# Helical Minibinder Against the VapC Ribonuclease

The target is the bacterial ribonuclease VapC, the toxin half of a toxin–antitoxin pair. The site treated here sets a mixed chemical problem. Target helices offer a greasy surface around V17, L31, F67 and L71. Strands and loops add a second nonpolar patch at V5, L78, L114 and L116. Between them lies a shallow stretch of very small residues, A73 to A76, with little side chain to grip. Charges are scattered around these surfaces: R2, R66 and R113 are positive, while D32, E38 and E70 are negative. A binder must cover the grease, fit closely over the small residues and answer the charges.

Target: MRARVVLADTGPLYAAVDPDDQYHARARAELDLLARQEIGVAVAYPTFAEAYTLVLYRLGSRRAVRFGQELLAGAALLNPSLQDYRQALARLGAHADLPMSLFDAVASVLAERLHLEVWTYDEHFRVLGTPLWRPREK

The starting binder has 90 residues. Its first two helices and the loops beside them make most of the contacts, and its third helix lies along L72, A73 and L77.

Starting binder: EFDFYRYFFNSGVIDANIDLIFESLNDDDDEDVNIKFLESIIEMYEDVIEELEEEGDYEAAKFFQKALNKLKEKLPEYLKERKRRRRRRR

Co-folded model of the target and the binder:
């Protein structure tokens, strides 16, 4: 069987590289847990772009380039299809009263299609019904 | 400093990640879009490997080389399967 892979959201990825982020220690511990359990990490292309941009603006270009290089080499980069974007927009329309981003909606659609759990600190994924990865002992 | 590759390059994870990249490519997308995406990933891996070798981090470069080799191994099979599907749809 293929090893487990989680779909990472911007929150944990950014927190892992910013020591001042409120979730820094949590994100680092969760990376350790993923590694010990041999769970892979995937990232959707729009999430990668969002996370890179956040690192760029808050931590500077040297840190952002290194972050991007390491993430692309270490994680599976996934390119959502046109149909994934259409479904994401439909879900956003169904929840128009909530401030959900296209990034969240696309990640949710992609996770459903590929049977992945999402690694996130954002409660909007619960509203979308997306399975979330939770740290567990084996 | 952080070190994402150390968290992801252990036994089996490389294969699963590369397999997932190919599984994520939807047949509804234009073939050229999918090929350009895969080629961009190859270029990114090559760039990272080159930088690590220039920095003298040959162990890290070796891990990324394994991922690159797997991707290049699967690419021809993906292209053959796509061509067979397009012929059947005509």

Nothing here is measured: the structures are models, and each verdict on binding is a computed judgment of how well a structure prediction model scores the interface. Each round alters the template, which is the best design so far.

1. Round 1 combines N17L on helix 2 with M44V on helix 3. The pair is predicted to be harmless, and the template stays. The binder's N17 lies against the target's A76; L17 keeps that contact and adds V5 and G40. V44 still meets L72, as M44 did. Elsewhere, the binder's N10 loses its side-chain hydrogen bond to the backbone of A35, which may offset the extra nonpolar contact.

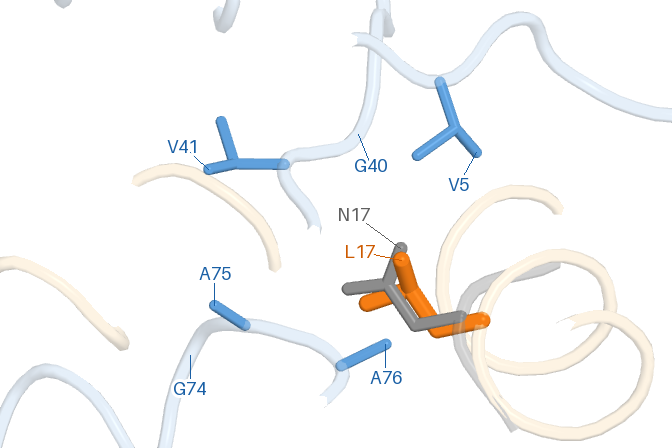
Close-up of N17L, with the old side chain in gray, the new one in orange and target residues V5, G40, V41, G74, A75 and A76 in blue. Throughout, dashed lines are the polar contacts of just the one model drawn; the discussion ignores those that don't recur across predictions.

2. Round 2 joins D3H, in the loop before helix 1, to V33L on helix 3. The change is expected neither to help nor to hurt, so the template is kept. D3 bonds to the target's E70 through its backbone while holding a negative charge near that same residue. H3 gives up the bond and only grazes R66 and E70. Relief from the like charge may compensate. V33 has a slight contact with N79, and L33 has no lasting one.

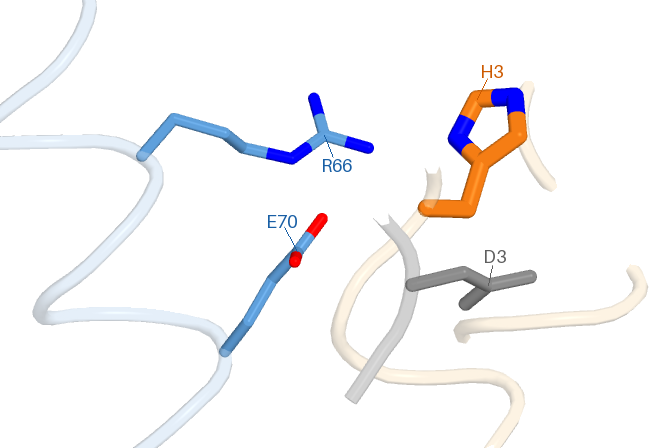
Close-up of D3H beside target residues R66 and E70.

3. Round 3 brings D3E, Y7S on helix 1 and L52E on helix 3. Together they perform on a par with the template in silico, and none is carried forward. E3 retains the backbone bond to E70. Y7 covers L31 and D32, whereas S7 makes only slight contact with D32 and A35. Position 52 has no steady partner before or after. The smaller S7 probably costs some surface, perhaps repaid by Y45's new side-chain bond to the backbone of A73.

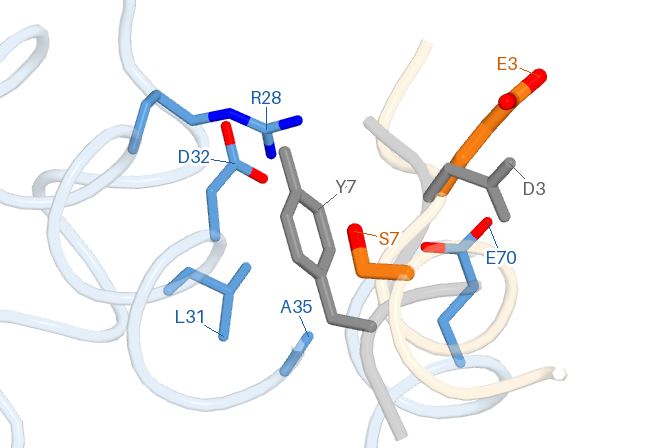
Close-up of Y7S and D3E, with target residues R28, L31, D32, A35 and E70.

4. Round 4 makes F2V in the first loop, V13E on helix 2 and Y45W on helix 3. The trio is predicted to be harmful by a wide margin, and the template stands. F2 covers V17, R66, F67 and E70; V13 sits over E38, I39 and G40; Y45 rests on A73. With the changes, the model no longer places the binder with confidence. A negative E13 near the target's E38 is a likely liability, but the three effects cannot be separated.

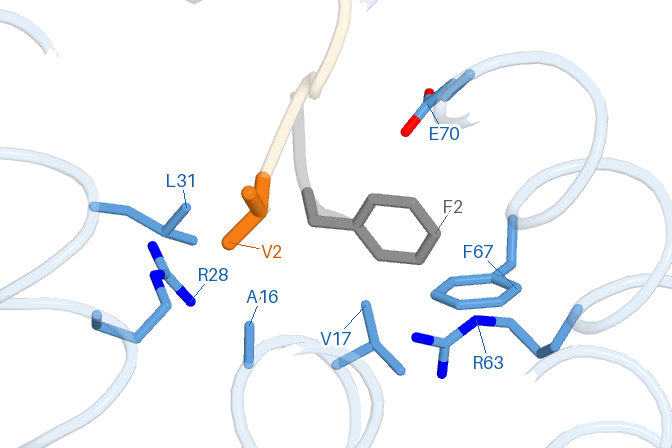
Close-up of F2V, with target residues A16, V17, R28, L31, R63, F67 and E70.

5. Round 5 tests E23L alone, on helix 2. It underperforms the template in silico and is dropped. E23 forms a salt bridge with the target's R2. Leucine carries no charge to replace it, which probably explains the loss, and the predicted pose becomes unreliable.

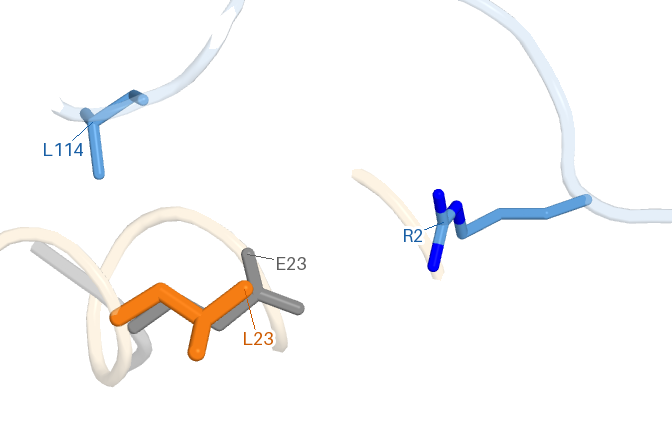
Close-up of E23L, with target residues R2 and L114.

6. Round 6 tests F4Q alone, on helix 1. The substitution is expected to hurt, and the template is unchanged. F4 is buried among A16, V17, L31, F67 and L71, and its backbone bonds to E70. Glutamine puts a polar group into largely nonpolar surroundings, a likely reason that the model loses its confident placement.

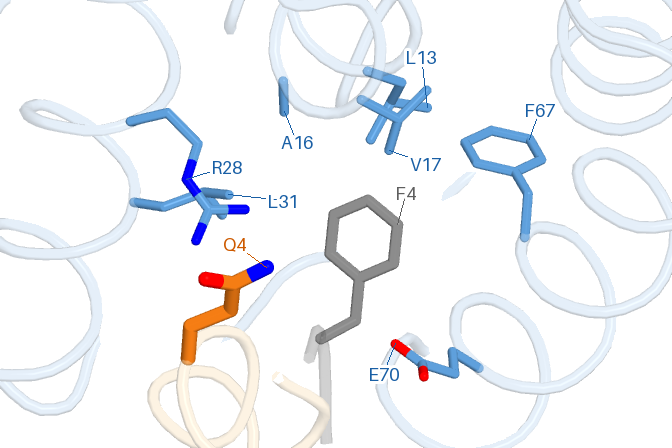
Close-up of F4Q, the variant laid onto the earlier design's pose, with target residues L13, A16, V17, R28, L31, F67 and E70.

7. Round 7 pairs N17W on helix 2 with E55D on helix 3. The pair is predicted to be harmful, so neither change is kept. N17 sits on the small A76, while E55 has no steady target contact. The variant's pose is uncertain. Tryptophan's bulk is the likelier problem, though the pairing leaves this unproven.

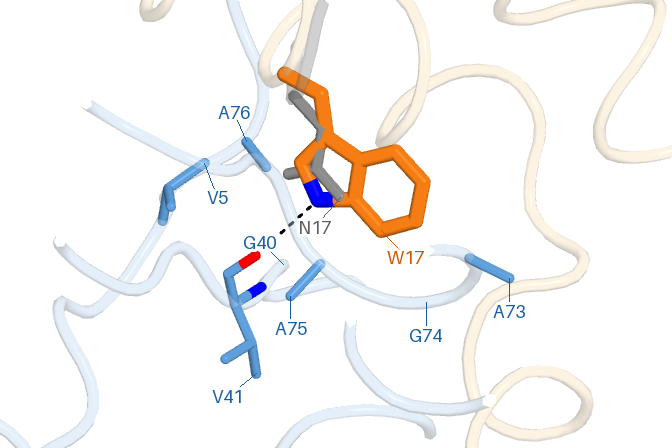
Close-up of N17W, with target residues V5, G40, V41, A73, G74, A75 and A76.

8. Round 8 tests A16W alone, on helix 2. It fares worse than the template in silico and is set aside. A16 rests against the target's A3, small side chain to small side chain. The much larger tryptophan probably does not fit there, and no trustworthy pose emerges.

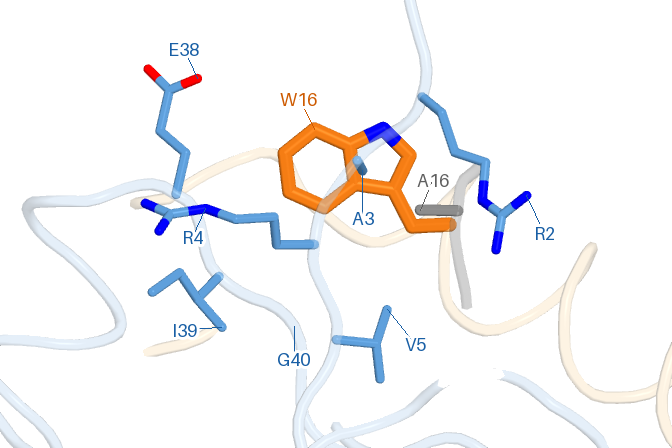
Close-up of A16W, with target residues R2, A3, R4, V5, E38, I39 and G40.

9. Round 9 combines S11K on helix 2 with V48F on helix 3. The pair outperforms the template in silico by a wide margin, and both substitutions enter the new template. Position 11 has no steady target contact in either form. V48 touches only A73, whereas F48 also covers R66, Q69 and E70. That larger aromatic surface is a plausible source of the gain, although the two changes are not tested apart.

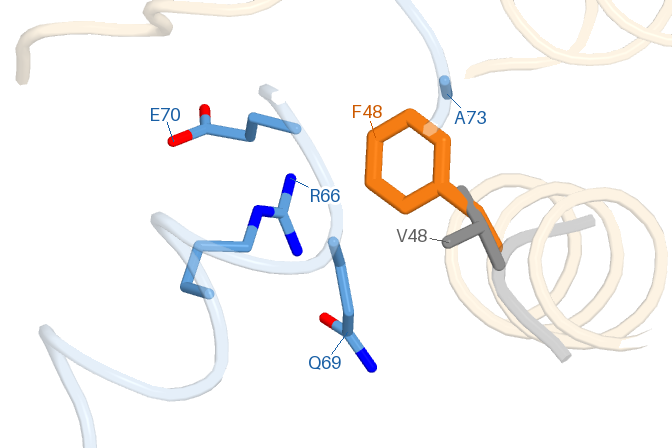
Close-up of V48F, with target residues R66, Q69, E70 and A73.

10. Round 10 tests L20F alone, on helix 2. It is expected to hurt, and the template remains. L20 fills the patch formed by V5, L78, L114 and L116. F20 keeps all four contacts and adds A42, yet E23 loses its salt bridge with R2 and S24 loses its backbone bond to R113. The bigger ring may disturb these neighbors.

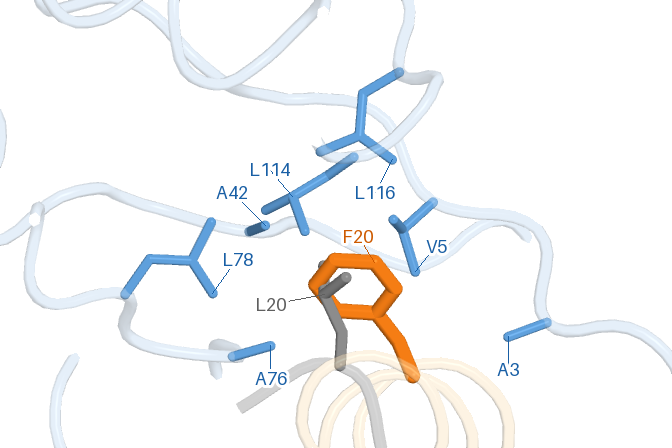
Close-up of L20F, with target residues A3, V5, A42, A76, L78, L114 and L116.

11. Round 11 joins F8W on helix 1 to D29N in the loop after helix 2. The pair is predicted to be harmful, and the template holds. W8 keeps F8's contacts with V41 and G74 and adds A75. D29 meets S81 and L82, with a side-chain bond to the backbone of L82; N29 keeps only S81. The lost bond may matter more than the added contact, but the effects remain joined.

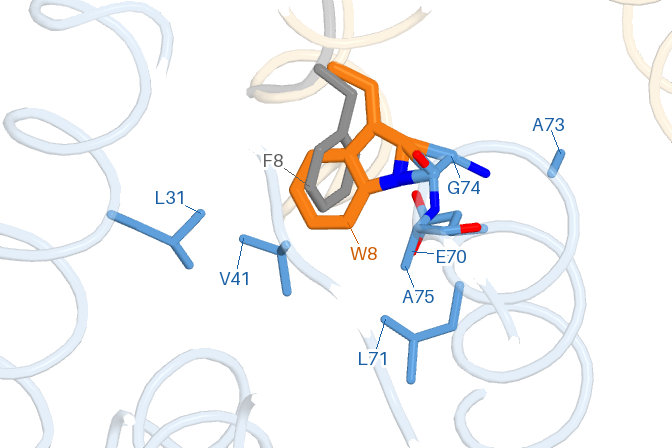
Close-up of F8W, with target residues L31, V41, E70, L71, A73, G74 and A75.

12. Round 12 combines N17W and L20V, both on helix 2. The result falls far below the template in silico, and neither is retained. In this template, N17's side chain bonds to the backbones of V41 and G74. W17 keeps only the bond to G74. V20 still meets V5 and L78 but loses L114 and L116, probably because valine is shorter than leucine. How much each change costs is unclear.

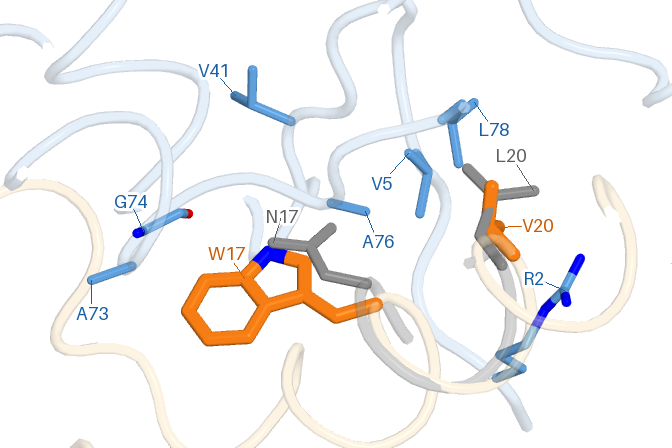
Close-up of L20V and N17W, with target residues R2, V5, V41, A73, G74, A76 and L78.

13. Round 13 makes D3N, E23D and F48W. The trio is expected to hurt, so the template is not replaced. N3 removes a like charge near E70 but has only slight contact with R66 and E70. W48 preserves all of F48's partners: R66, Q69, E70 and A73. D23 loses E23's salt bridge with R2, and its shorter side chain is a likely contributor, though not an isolated one.

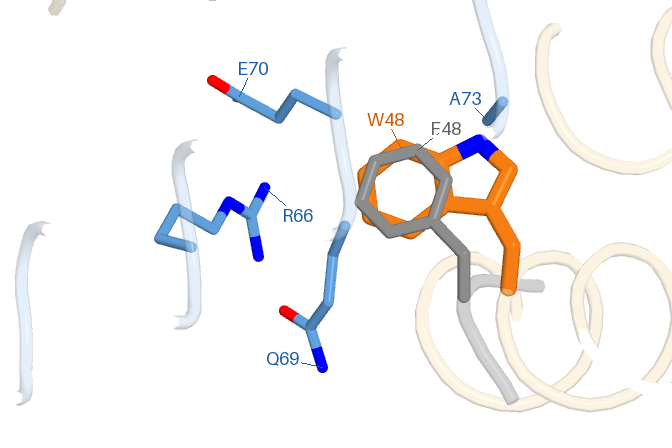
Close-up of F48W, with target residues R66, Q69, E70 and A73.

14. Round 14 tests N17Q alone, on helix 2. It is predicted to be helpful, and Q17 joins the template. The side chain keeps its bonds to the backbones of V41 and G74 and its contacts with A75 and A76, while gaining G40. Glutamine's slightly greater length, with the same polar group, probably suits this shallow stretch. The gain comes even though F4 loses contact with V17 and F67.

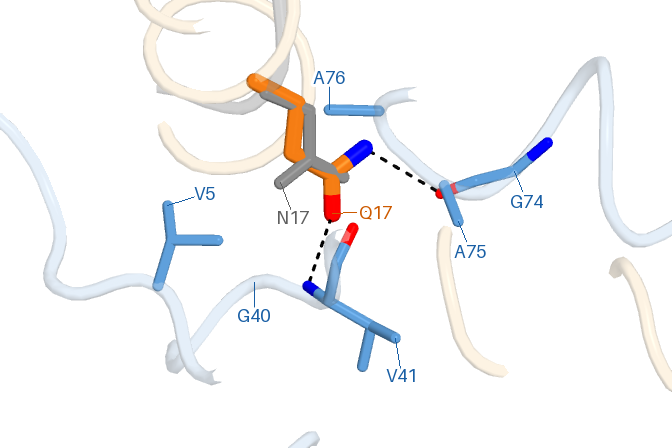
Close-up of N17Q, with target residues V5, G40, V41, G74, A75 and A76.

15. Round 15 tests G12K alone, near the start of helix 2. It is predicted to be harmless, and the template stays as it is. G12 only brushes A3, while K12 forms a salt bridge with the target's E38. The attraction may be largely paid for by drawing both charges out of water.

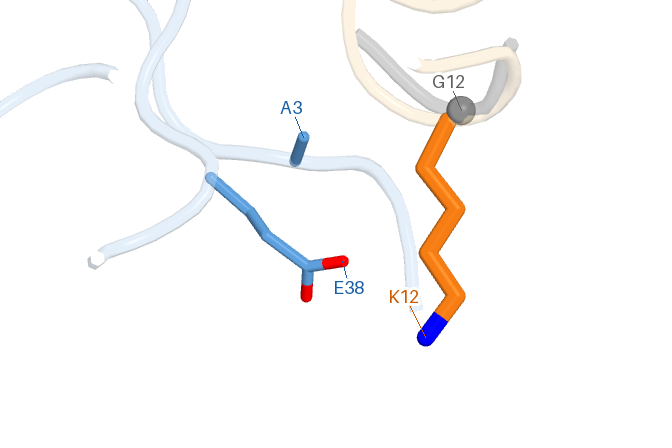
Close-up of G12K, with target residues A3 and E38.

16. Round 16 brings D3L, Y7M and L20M. The combination underperforms in silico, and the template is retained. L3 gains a backbone bond to E70 and removes a like charge. M7 still covers L31 and D32 but lacks Y7's hydrogen bond to D32. M20 keeps L78, L114 and L116 but loses V5. That gap in the nonpolar patch is one plausible cost, though the trio hides its share.

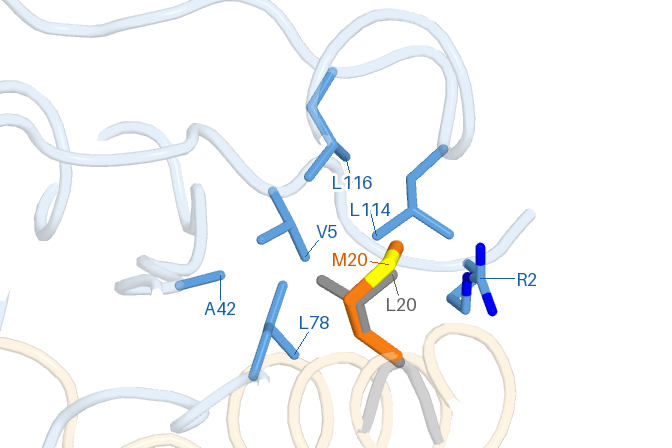
Close-up of L20M, with target residues R2, V5, A42, L78, L114 and L116.

17. Round 17 combines Y7F on helix 1, I21V on helix 2 and Y45K on helix 3. The trio is expected to help, and all three substitutions enter the template. F7 gives up the bond to D32 but keeps L31 and D32 and adds R28. V21 still rests on A76. K45 trades Y45's contacts at A73 for a side-chain bond to the backbone of L72. F4 also recovers V17 and F67, which may contribute; no single change can claim the credit.

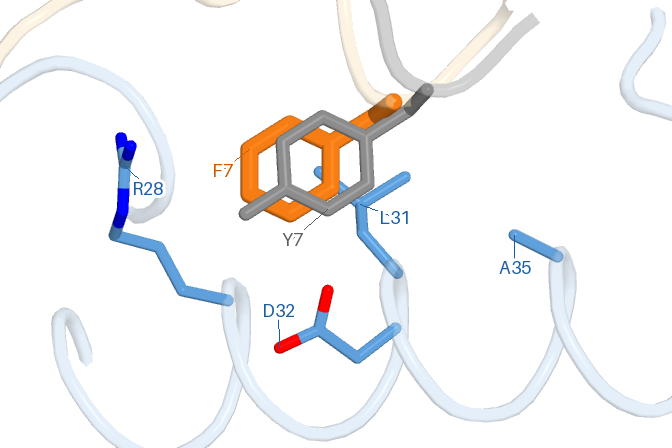
Close-up of Y7F, with target residues R28, L31, D32 and A35.

18. Round 18 tests S24N alone, near the end of helix 2. It is predicted to be harmless, so S24 remains. N24 keeps L78, adds L114 and forms hydrogen bonds to R113 and the backbone of N79. Meanwhile, the binder's D27 loses its contacts with S81, though it also moves away from the like charge of D84. These shifts probably cancel.

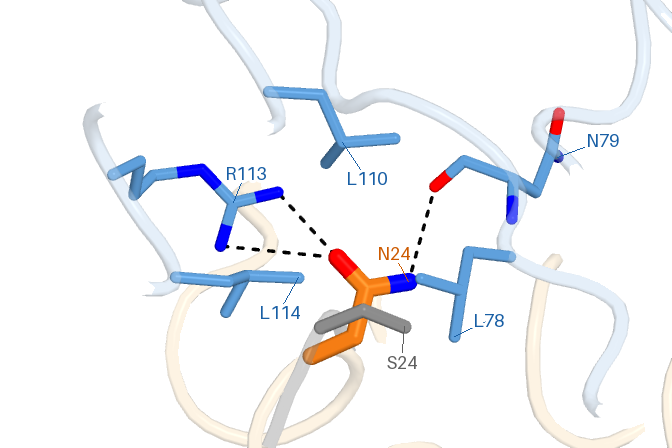
Close-up of S24N, with target residues L78, N79, L110, R113 and L114.

The best design is therefore the template from round 17. It carries Y7F, S11K, N17Q, I21V, Y45K and V48F, and is predicted to bind far better than the start.

Final binder: EFDFYRFFFNKGVIDAQIDLVFESLNDDDDEDVNIKFLESIIEMKEDFIEELEEEGDYEAAKFFQKALNKLKEKLPEYLKERKRRRRRRR

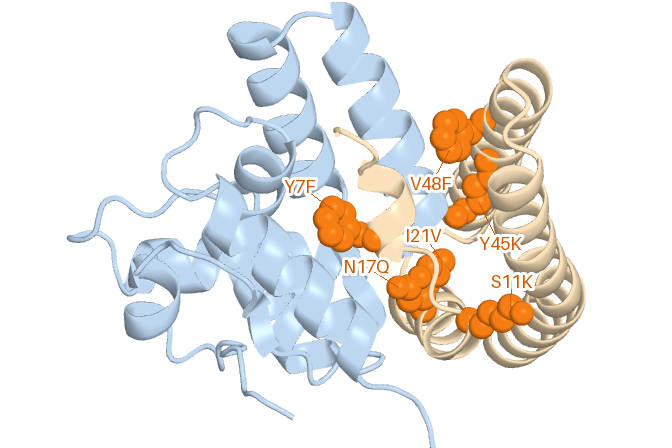
The whole final complex, with the target in pale blue, the binder in pale orange and the side chains that differ from the start as orange spheres.

**What this target wants from a binder**

The predictions favor an aromatic anchor at position 4, set among V17, L31, F67 and L71; polar glutamine is costly there. Phenylalanine also serves at position 7, but it was tested only in company, and a set containing serine was harmless. At position 48, phenylalanine spans A73 and the R66–E70 stretch. It arrived with S11K, so its credit is probable rather than proven, and the set containing tryptophan brought no gain.

Helix 2 calls for closer fitting. Position 16 favors a small residue beside A3. Position 17 favors glutamine, which bonds to the backbones of V41 and G74; leucine appears tolerable, while both sets with tryptophan fared worse. Position 20 favors leucine against V5, L78, L114 and L116. Phenylalanine alone is harmful there, and the sets containing valine or methionine also lost ground.

Charge matters most clearly at position 23, where glutamate pairs with R2. Leucine is harmful, and aspartate appeared only in a losing set. A negative charge at position 13, near E38, is best avoided, though that warning rests on a combined test. Not every new polar contact pays: K12 and N24 both gain bonds without a predicted benefit. The sounder course is to protect the nonpolar anchors and the R2 salt bridge, then refine the fit over the small residues. Whether any of these designs binds remains a question for experiment.